# Substitutions in an antibody Fv against ribosomal protein uS9

The target is small ribosomal subunit protein uS9 from Lawsonia intracellularis.

Target sequence: MSTEFNYATGRRKTAVARTRLYPGNGTIKINGRPLENYFPRKSLQMIIRQPLVHTKLLDKYDIKINVSGGGVSGQAEAVRHGISRALLEVNPELRSLLKPVGFLTRDARQKERKKYGLRAARAKYQYSKR

Starting Fv, with each chain numbered sequentially: VH: QVQLVQSGAEVKKPGASVKVSCKASGYTFTKHLMHWVRQAPGQGLEWIGYIVPNTGKTYYNQKFKNRVTMTRDTSTSTAYMELSRLRSEDTAVYYCARQTVSLEDRSYFFDIWGQGTTLTVSS VL: DIQMTQSPSSLSASVGDRVTITCKASQSIYFGGYNELNWYQQKPGKAPKLLIYAASRLQSGVPSRFSGSGSGTDFTLTISPVQAEDFATYYCQQDEKYPLTFGAGTKLELK

Modelled complex:
């Protein structure tokens, strides 16, 4: 019996997350491993869950992700991006929820330096220079 | 102006199949999930499943998964639900219902319903 | 599956009365500050009509005499004052988990 899923690719720098979203009960597997096993840092687990928590769909979908490239933080952000794009395949109305919080962009500042909503680059690149 | 118009009443014998249509108008058909819900005579409401009109992907209540098929035709803005191997217990009114999300509350509900299609299954 | 239990199954009221219908979920449907519970009205021969979503939010075009309250597992629909057009059957519905489930309904009848 085939199981239908919604597919999207997420990206952050060189990280790529091939994301499959299935109706289910909230399990997340990354490269065949449970989320907590692949990303032991809880901050990255939270980043990955953000799109599902924000749309109140965490208890409705299982997610299988194949991620490669980049570092661990880049991979977590690529996964968040992939989940967000897969959610749009499930329900296009979700664009209005996901876009304002930046979950649909790989990196909002890939052109000129302007960090997405967050000015984490606070060292010598502070916007007194910006 | 937004409306869902369903096909007419059906009478079927046990073992047959039925295909109900639901034509959408007044909104962009591919931007909302379409659900199907049934109501047996004198009974409450029972969720059957949904289709994603943009992709054609479906999810069925486990109770029906081996007997129900949902499809759609985006060129006519029409959703379909087919129920096979009919039994007398399948006698019900079948509704299509549009899902909408409240952006402010991030909550989901059925805001537009079809008028219902009565299915009678009898020998 | 989340079971939704409504009570009473029916009640009688006069125009002008205050009526209360309850709905209990078999597990919490509270998520992120909101409860994923909807209320629908259905008149004979007609499709259901949405009254309340997110437990307490009034749908556009629905009179303010309808209100919803509750959190977690216990929810209430209140109609005050009851009008002639309110005699109907009322259903709660949870949207927290699949399968989506409805209460068995509460029929409000003219006394």
């Amino acid at each position: 019996m085939s199981t239908e899923f919604n597919y999207a690719t997420g990206r952050r720098k060189t990280a790529v997350a091939r994301t499959r979203l299935y109706p289910g009960n909230g399990t997340i597997k990354i490269n065949g491993r449970p989320l907590e096993n692949y990303f032991p840092r809880k901050s990255l687990q939270m980043i990955i869950r953000q799109p599902l928590v924000h749309t109140k769909l965490l208890d409705k979908y299982d997610i299988k992700i194949n991620v490669s490239g980049g570092g661990v933080s880049g991979q977590a952000e690529a996964v968040r991006h992939g989940i967000s794009r897969a959610l749009l395949e499930v329900n296009p109305e979700l664009r209005s929820l996901l876009k304002p919080v930046g979950f649909l962009t790989r990196d909002a500042r890939q052109k000129e330096r302007k960090k997405y909503g967050l000015r984490a680059a606070r060292a010598k690149y502070q916007y007194s220079k910006r | 102006q937004v409306q869902l118009v369903q096909s007419g009443a059906e009478v079927k014998k046990p073992g047959a199949s039925v295909k109900v249509s639901c034509k959408a108008s007044g909104y962009t058909f591919t931007k909302h999930l379409m659900h199907w819900v049934r109501q047996a005579p004198g009974q409450g409401l029972e969720w059957i499943g949904y289709i994603v009109p943009n992709t054609g992907k479906t999810y069925y209540n486990q109770k029906f998964k081996n007997r129900v098929t949902m499809t759609r035709d985006t060129s006519t803005s029409t959703a379909y639900m087919e129920l096979s191997r009919l039994r007398s217990e399948d006698t019900a009114v079948y509704y299509c219902a549009r899902q909408t999300v409240s952006l402010e509350d991030r909550s989901y509900f059925f805001d537009i319903w079809g008028q219902g299609t009565t299915l009678t299954v009898s020998s | 599956d989340i079971q939704m239990t409504q009570s009473p199954s029916s009640l009688s009221a006069s125009v002008g009365d205050r009526v209360t219908i309850t709905c209990k979920a078999s597990q919490s449907i509270y998520f992120g500050g909101y409860n994923e519970l909807n209320w629908y009205q259905q008149k004979p021969g007609k499709a259901p009509k949405l009254l309340i979503y997110a437990a307490s939010r009034l749908q556009s075009g629905v009179p303010s005499r309808f209100s919803g309250s509750g959190s977690g597992t216990d929810f209430t629909l209140t109609i005050s004052p009851v009008q002639a057009e309110d005699f109907a059957t009322y259903y709660c519905q949870q949207d927290e988990k699949y399968p989506l489930t409805f209460g068995a309904g509460t029929k409000l009848e003219l006394k």

All structures and binding outcomes here are computed predictions, not measurements.

Design 1. Heavy V101H greatly decreases predicted binding. In CDR-H3, the valine rests against target E93 and hydrogen-bonds to it through the backbone. Histidine only grazes target E93 and S96, and heavy H32 also loses its hydrogen bond to target E93. The larger ring probably fits poorly against this helix.

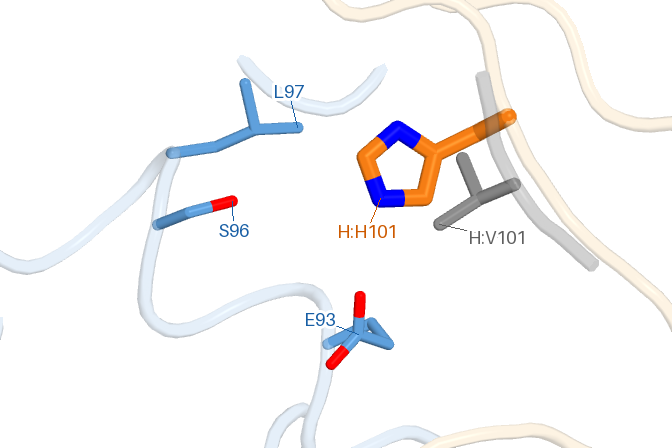
Heavy V101H near target E93, S96 and L97, with the old side chain gray, the new one orange and target residues blue. Throughout, dashed lines are the polar contacts of just the one model drawn; a bond that most other predictions lack is treated as absent in the text.

Design 2. For heavy V101I, R106G and Y108I together, predicted affinity falls steeply. The original CDR-H3 residues hydrogen-bond to target E93, H54 and T55 and cover target L57, L94 and L97. The variant cannot be placed reliably, so its contacts are unknown, and no single substitution can be blamed.

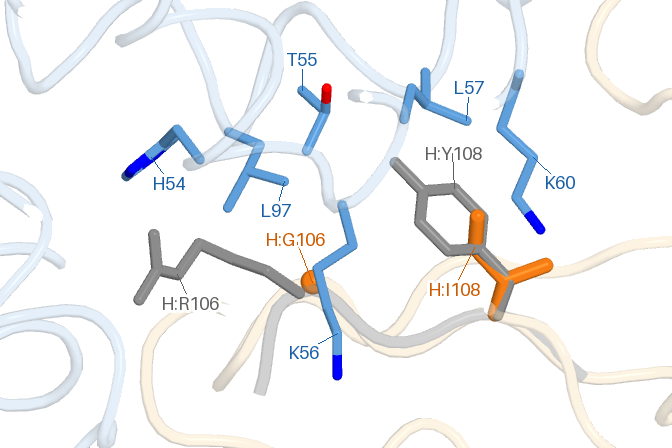
Heavy R106G and Y108I near target H54, T55, K56 and L57, with the previous binder overlaid on the new pose.

Design 3. With heavy V52N, T100S and Y108I, the modelled interaction is strongly disfavoured. Beforehand, heavy V52 lies against target V90, heavy T100 skims target E93, and heavy Y108 engages target T55, L57 and L94. No dependable pose emerges. Sharing heavy Y108I with design 2 makes the tyrosine's loss a suspect, though neither design isolates it.

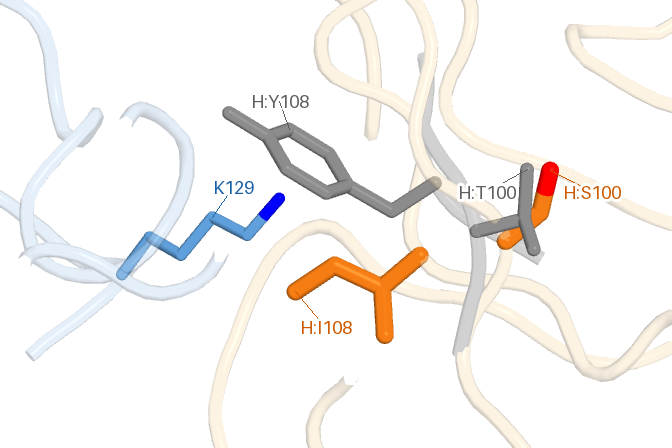
Heavy Y108I and T100S with target K129, the previous binder overlaid on the new pose.

Design 4. With heavy Y59N, light F31V and light Y34W, the binder is predicted to hold the target far less firmly. Heavy Y59 originally meets target P23, light F31 covers target V53, K56 and L58, and light Y34 flanks the same lysine. Changing these rings together may disrupt their packing, but the new arrangement is too uncertain to tell.

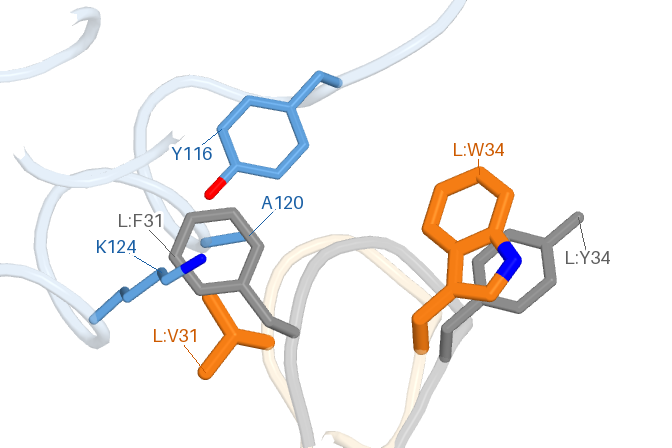
Light F31V and Y34W with target Y116, A120 and K124, the previous binder overlaid on the new pose.

Design 5. For predicted binding, heavy K57H is very harmful. This CDR-H2 lysine lies along target E4 and hydrogen-bonds to the backbone of target F5. A shorter, stiffer histidine may fit that surface poorly, although there is no trustworthy pose to confirm it.

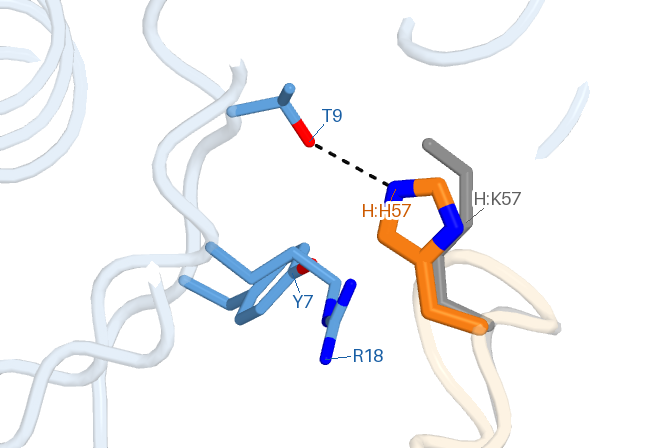
Heavy K57H with target Y7, T9 and R18, the previous binder overlaid on the new pose.

Design 6. Light E96L slightly increases predicted binding. The CDR-L3 glutamate sits close to target D59, putting two negative charges together. Leucine only brushes target D59 and K60, so the benefit probably comes more from relieving repulsion than from its own packing. Light E96L is carried forward in the best design so far.

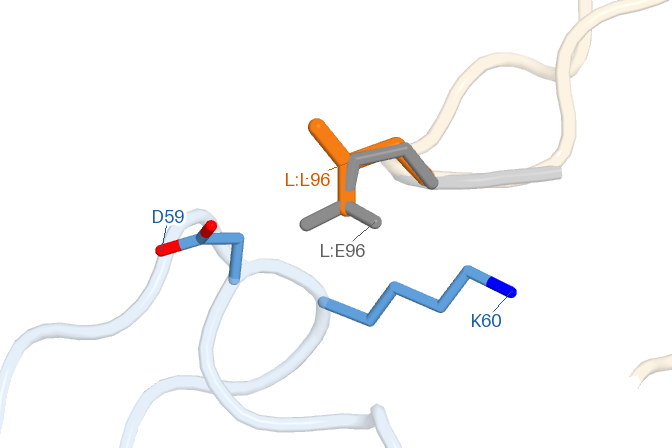
Light E96L near target D59 and K60, with the previous binder overlaid on the new pose.

Design 7. For light D95S, predicted affinity stays about level. Serine keeps this CDR-L3 position's backbone hydrogen bond to target K60 but gives up the salt bridge. That charge pair seems to add little, as often happens when water competes for both partners. The aspartate stays.

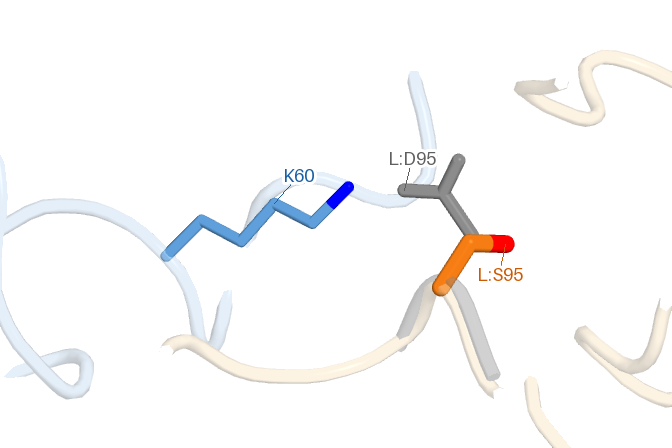
Light D95S beside target K60.

Design 8. With heavy R106Q, the modelled interaction is strongly disfavoured. The CDR-H3 arginine hydrogen-bonds to the backbone of target H54 and stretches across target H54, K56 and L97. The glutamine variant has no reliable placement, so its contacts cannot explain the drop.

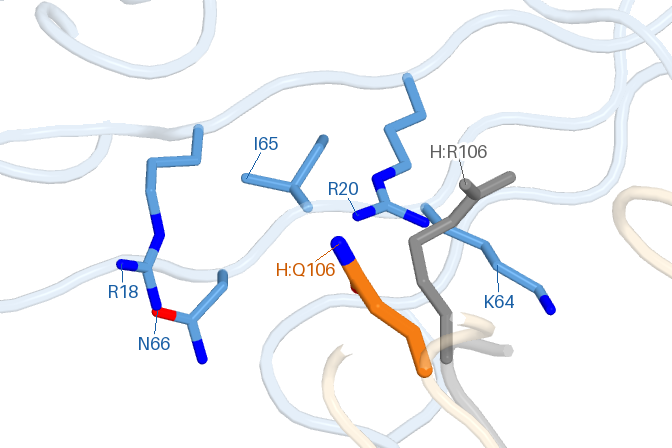
Heavy R106Q with target R18, R20, K64, I65 and N66, the previous binder overlaid on the new pose.

Design 9. With light G32N, the binder is expected to hold the target about as firmly. The CDR-L1 glycine has no lasting contact, whereas asparagine hydrogen-bonds to the backbone of target V53. Packing against target V90 and K56 is lost on the heavy chain, perhaps cancelling the gain. The substitution is not kept.

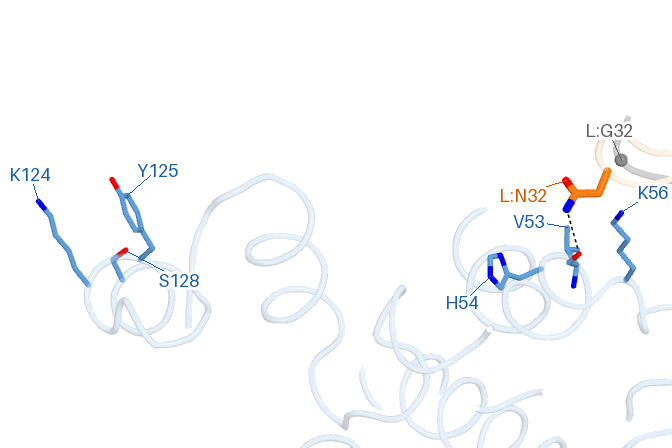
Light G32N near target V53, H54 and K56.

Design 10. For predicted binding, heavy T58S, light F31Y and light G32Y together are beneficial. Light Y31 still lies against target K56 and L58 and adds a hydrogen bond to the latter's backbone. Light Y32 reaches target V53, L58 and R130, which glycine does not. Heavy position 58 remains marginal. Credit cannot be divided here, and all three enter the best design so far.

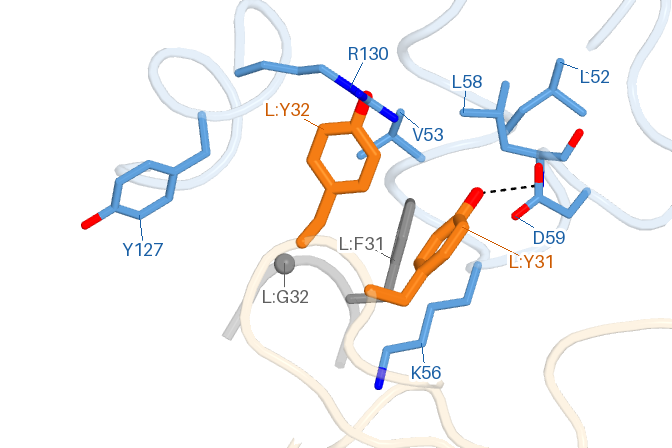
Light F31Y and G32Y near target V53, K56, L58 and R130.

Design 11. Light Y98E greatly decreases predicted binding. The CDR-L3 tyrosine leans against target K60, while glutamate makes no persistent contact despite its complementary charge. A lysine offers a long hydrocarbon stem as well as a charged tip, and a ring probably suits that stem better.

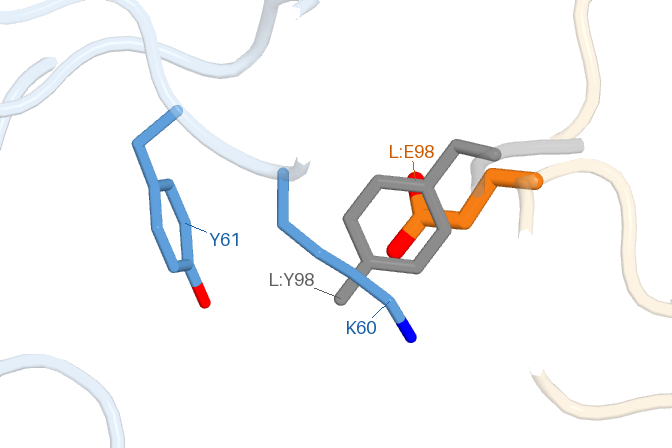
Light Y98E near target K60 and Y61.

Design 12. For heavy R106L, predicted affinity drops sharply. Leucine contacts target K56 and L97 but loses the arginine's packing and hydrogen bond at target H54. Light Y32 also parts from target L58. A branched hydrophobic side chain may sit awkwardly here and shift its neighbours.

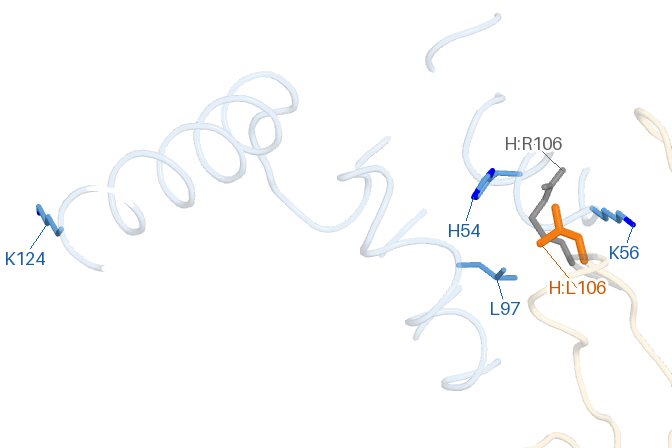
Heavy R106L near target H54, K56 and L97.

Design 13. With heavy K57I, the modelled interaction is essentially unaffected. Isoleucine gives up the hydrogen bond to the backbone of target F5 but nestles against target E4, F5, N6 and P23. Broader packing appears to compensate, so a lost positive charge alone is unlikely to explain design 5. The lysine stays.

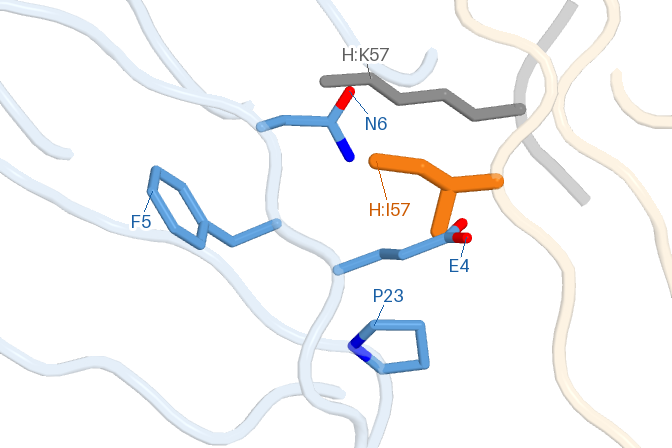
Heavy K57I near target E4, F5, N6 and P23.

Design 14. With light Y31I, the binder is predicted to hold the target slightly less firmly. The tyrosine's packing against target K56 and L58 disappears along with its hydrogen bond, and isoleucine meets target Y127 instead. This suggests a modest preference for the tyrosine's ring and hydroxyl.

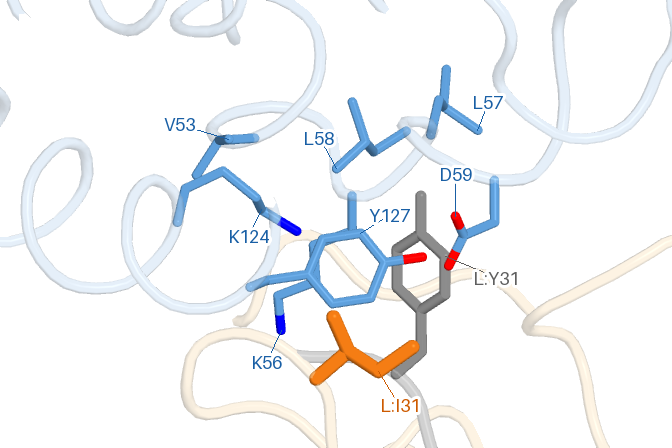
Light Y31I near target K56, L58 and Y127.

Design 15. For predicted binding, light Y32T, Y34D and E36D together are harmful. Threonine loses the tyrosine's packing against target V53, L58 and R130. Light D34 trades packing on target K56 for a salt bridge, while the shortened light D36 loses its own bridge to that lysine. Relocating the charge pair may not make up for the lost packing, but the effects are not separated.

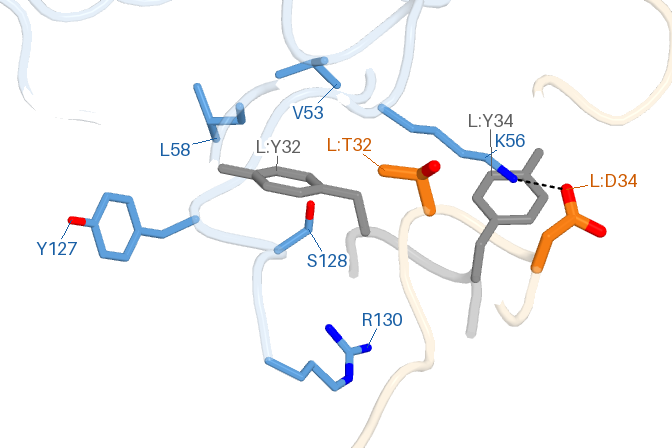
Light Y32T and Y34D near target V53, K56, L58 and R130.

Design 16. Light Y32G leaves predicted binding about unchanged. Glycine gives up the ring's contacts with target V53, L58 and R130, while the heavy chain gains contacts at target E89, V90 and P92. The ring appears dispensable, hinting that the other substitutions account for the gain in design 10. The best design so far retains light Y32.

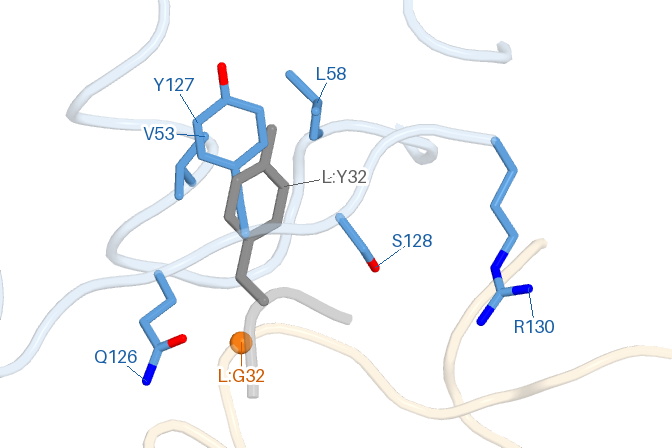
Light Y32G near target V53, L58, Q126, Y127 and R130.

Design 17. For heavy R106G, predicted affinity is roughly flat. Glycine loses the arginine's hold on target H54, but heavy D105 gains a salt bridge to target K56 and heavy V101 reaches target L97. Glycine may let the loop adjust in ways that glutamine and leucine do not. The arginine is retained, though apparently not essential.

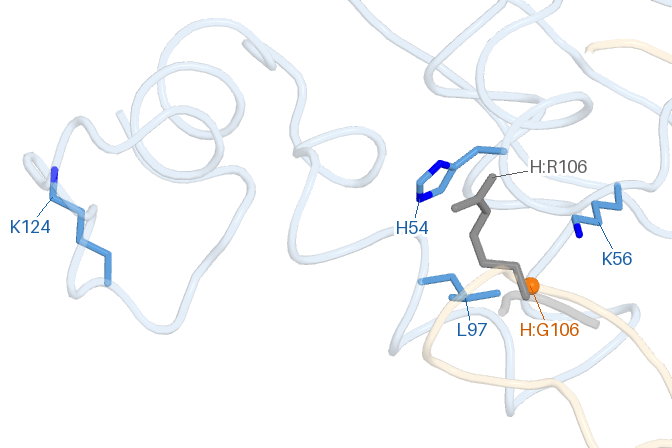
Heavy R106G near target H54, K56 and L97.

Design 18. With light Y98Q, the modelled interaction is strongly disfavoured. Like glutamate, glutamine fails to maintain the tyrosine's contact with target K60, and heavy H32 also separates from target E93. Since neutral and acidic replacements both fare badly, the missing ring is the likelier cause than charge.

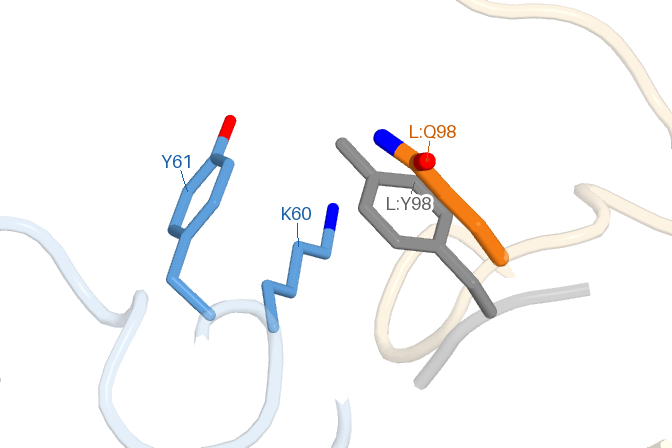
Light Y98Q near target K60 and Y61.

Design 19. With heavy V52S, the binder is predicted to hold the target slightly more firmly. Where the CDR-H2 valine rests against target V90, serine hydrogen-bonds to that residue's backbone. Heavy L33 takes over the packing, and heavy N54 bonds to the backbone of target E89. A small hydroxyl side chain seems to suit this accessible backbone, and the substitution is kept.

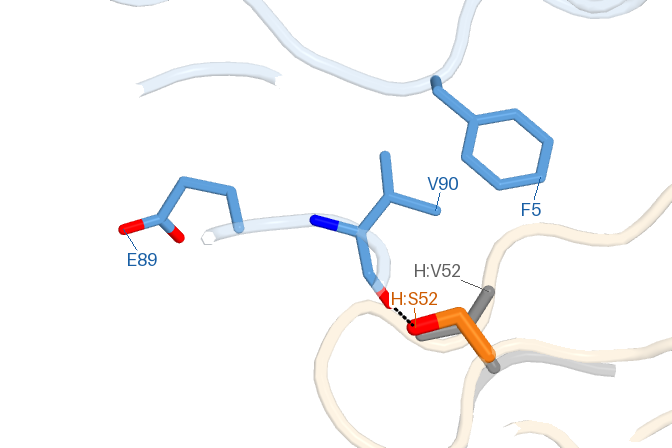
Heavy V52S near target F5, E89 and V90.

The best design overall is design 19, which carries heavy V52S and T58S with light F31Y, G32Y and E96L. Its predicted binding is far better than that of the start, and its interface is modelled with confidence.

Final sequence: VH: QVQLVQSGAEVKKPGASVKVSCKASGYTFTKHLMHWVRQAPGQGLEWIGYISPNTGKSYYNQKFKNRVTMTRDTSTSTAYMELSRLRSEDTAVYYCARQTVSLEDRSYFFDIWGQGTTLTVSS VL: DIQMTQSPSSLSASVGDRVTITCKASQSIYYYGYNELNWYQQKPGKAPKLLIYAASRLQSGVPSRFSGSGSGTDFTLTISPVQAEDFATYYCQQDLKYPLTFGAGTKLELK

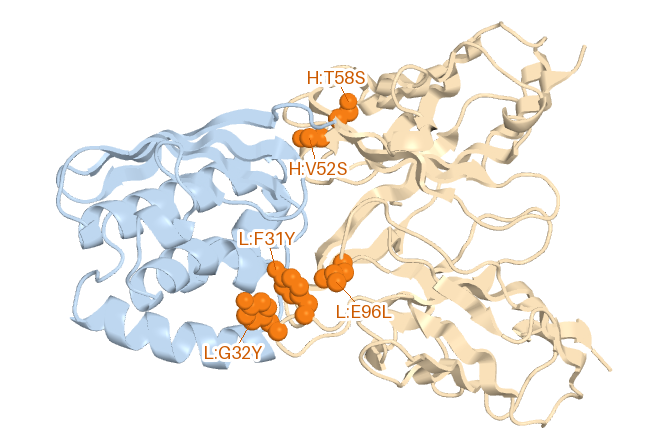
The whole final complex, with the target pale blue, the binder pale orange and side chains that differ from the start as orange spheres.

The predictions favour a binder that engages two stretches of the target, V53 to K60 and E89 to L97. Along the first, they favour tyrosine at light 98 against target K60 and, more mildly, tyrosine at light 31 against target L58. Light Y34 and E36 supply a ring and a negative charge for target K56, and heavy Y108 spans both stretches, although these three are changed only in combinations. Near target D59, uncharged leucine at light 96 does slightly better than glutamate.

Along the second stretch, the predictions favour a compact valine at heavy 101 against target E93 and, slightly, serine at heavy 52 for the backbone of target V90. There is latitude elsewhere: heavy 57 accepts lysine or isoleucine, heavy 106 arginine or glycine, light 95 aspartate or serine, and light 32 tyrosine, glycine or asparagine. They argue against histidine at heavy 57 or 101, glutamine or leucine at heavy 106, and glutamate or glutamine at light 98.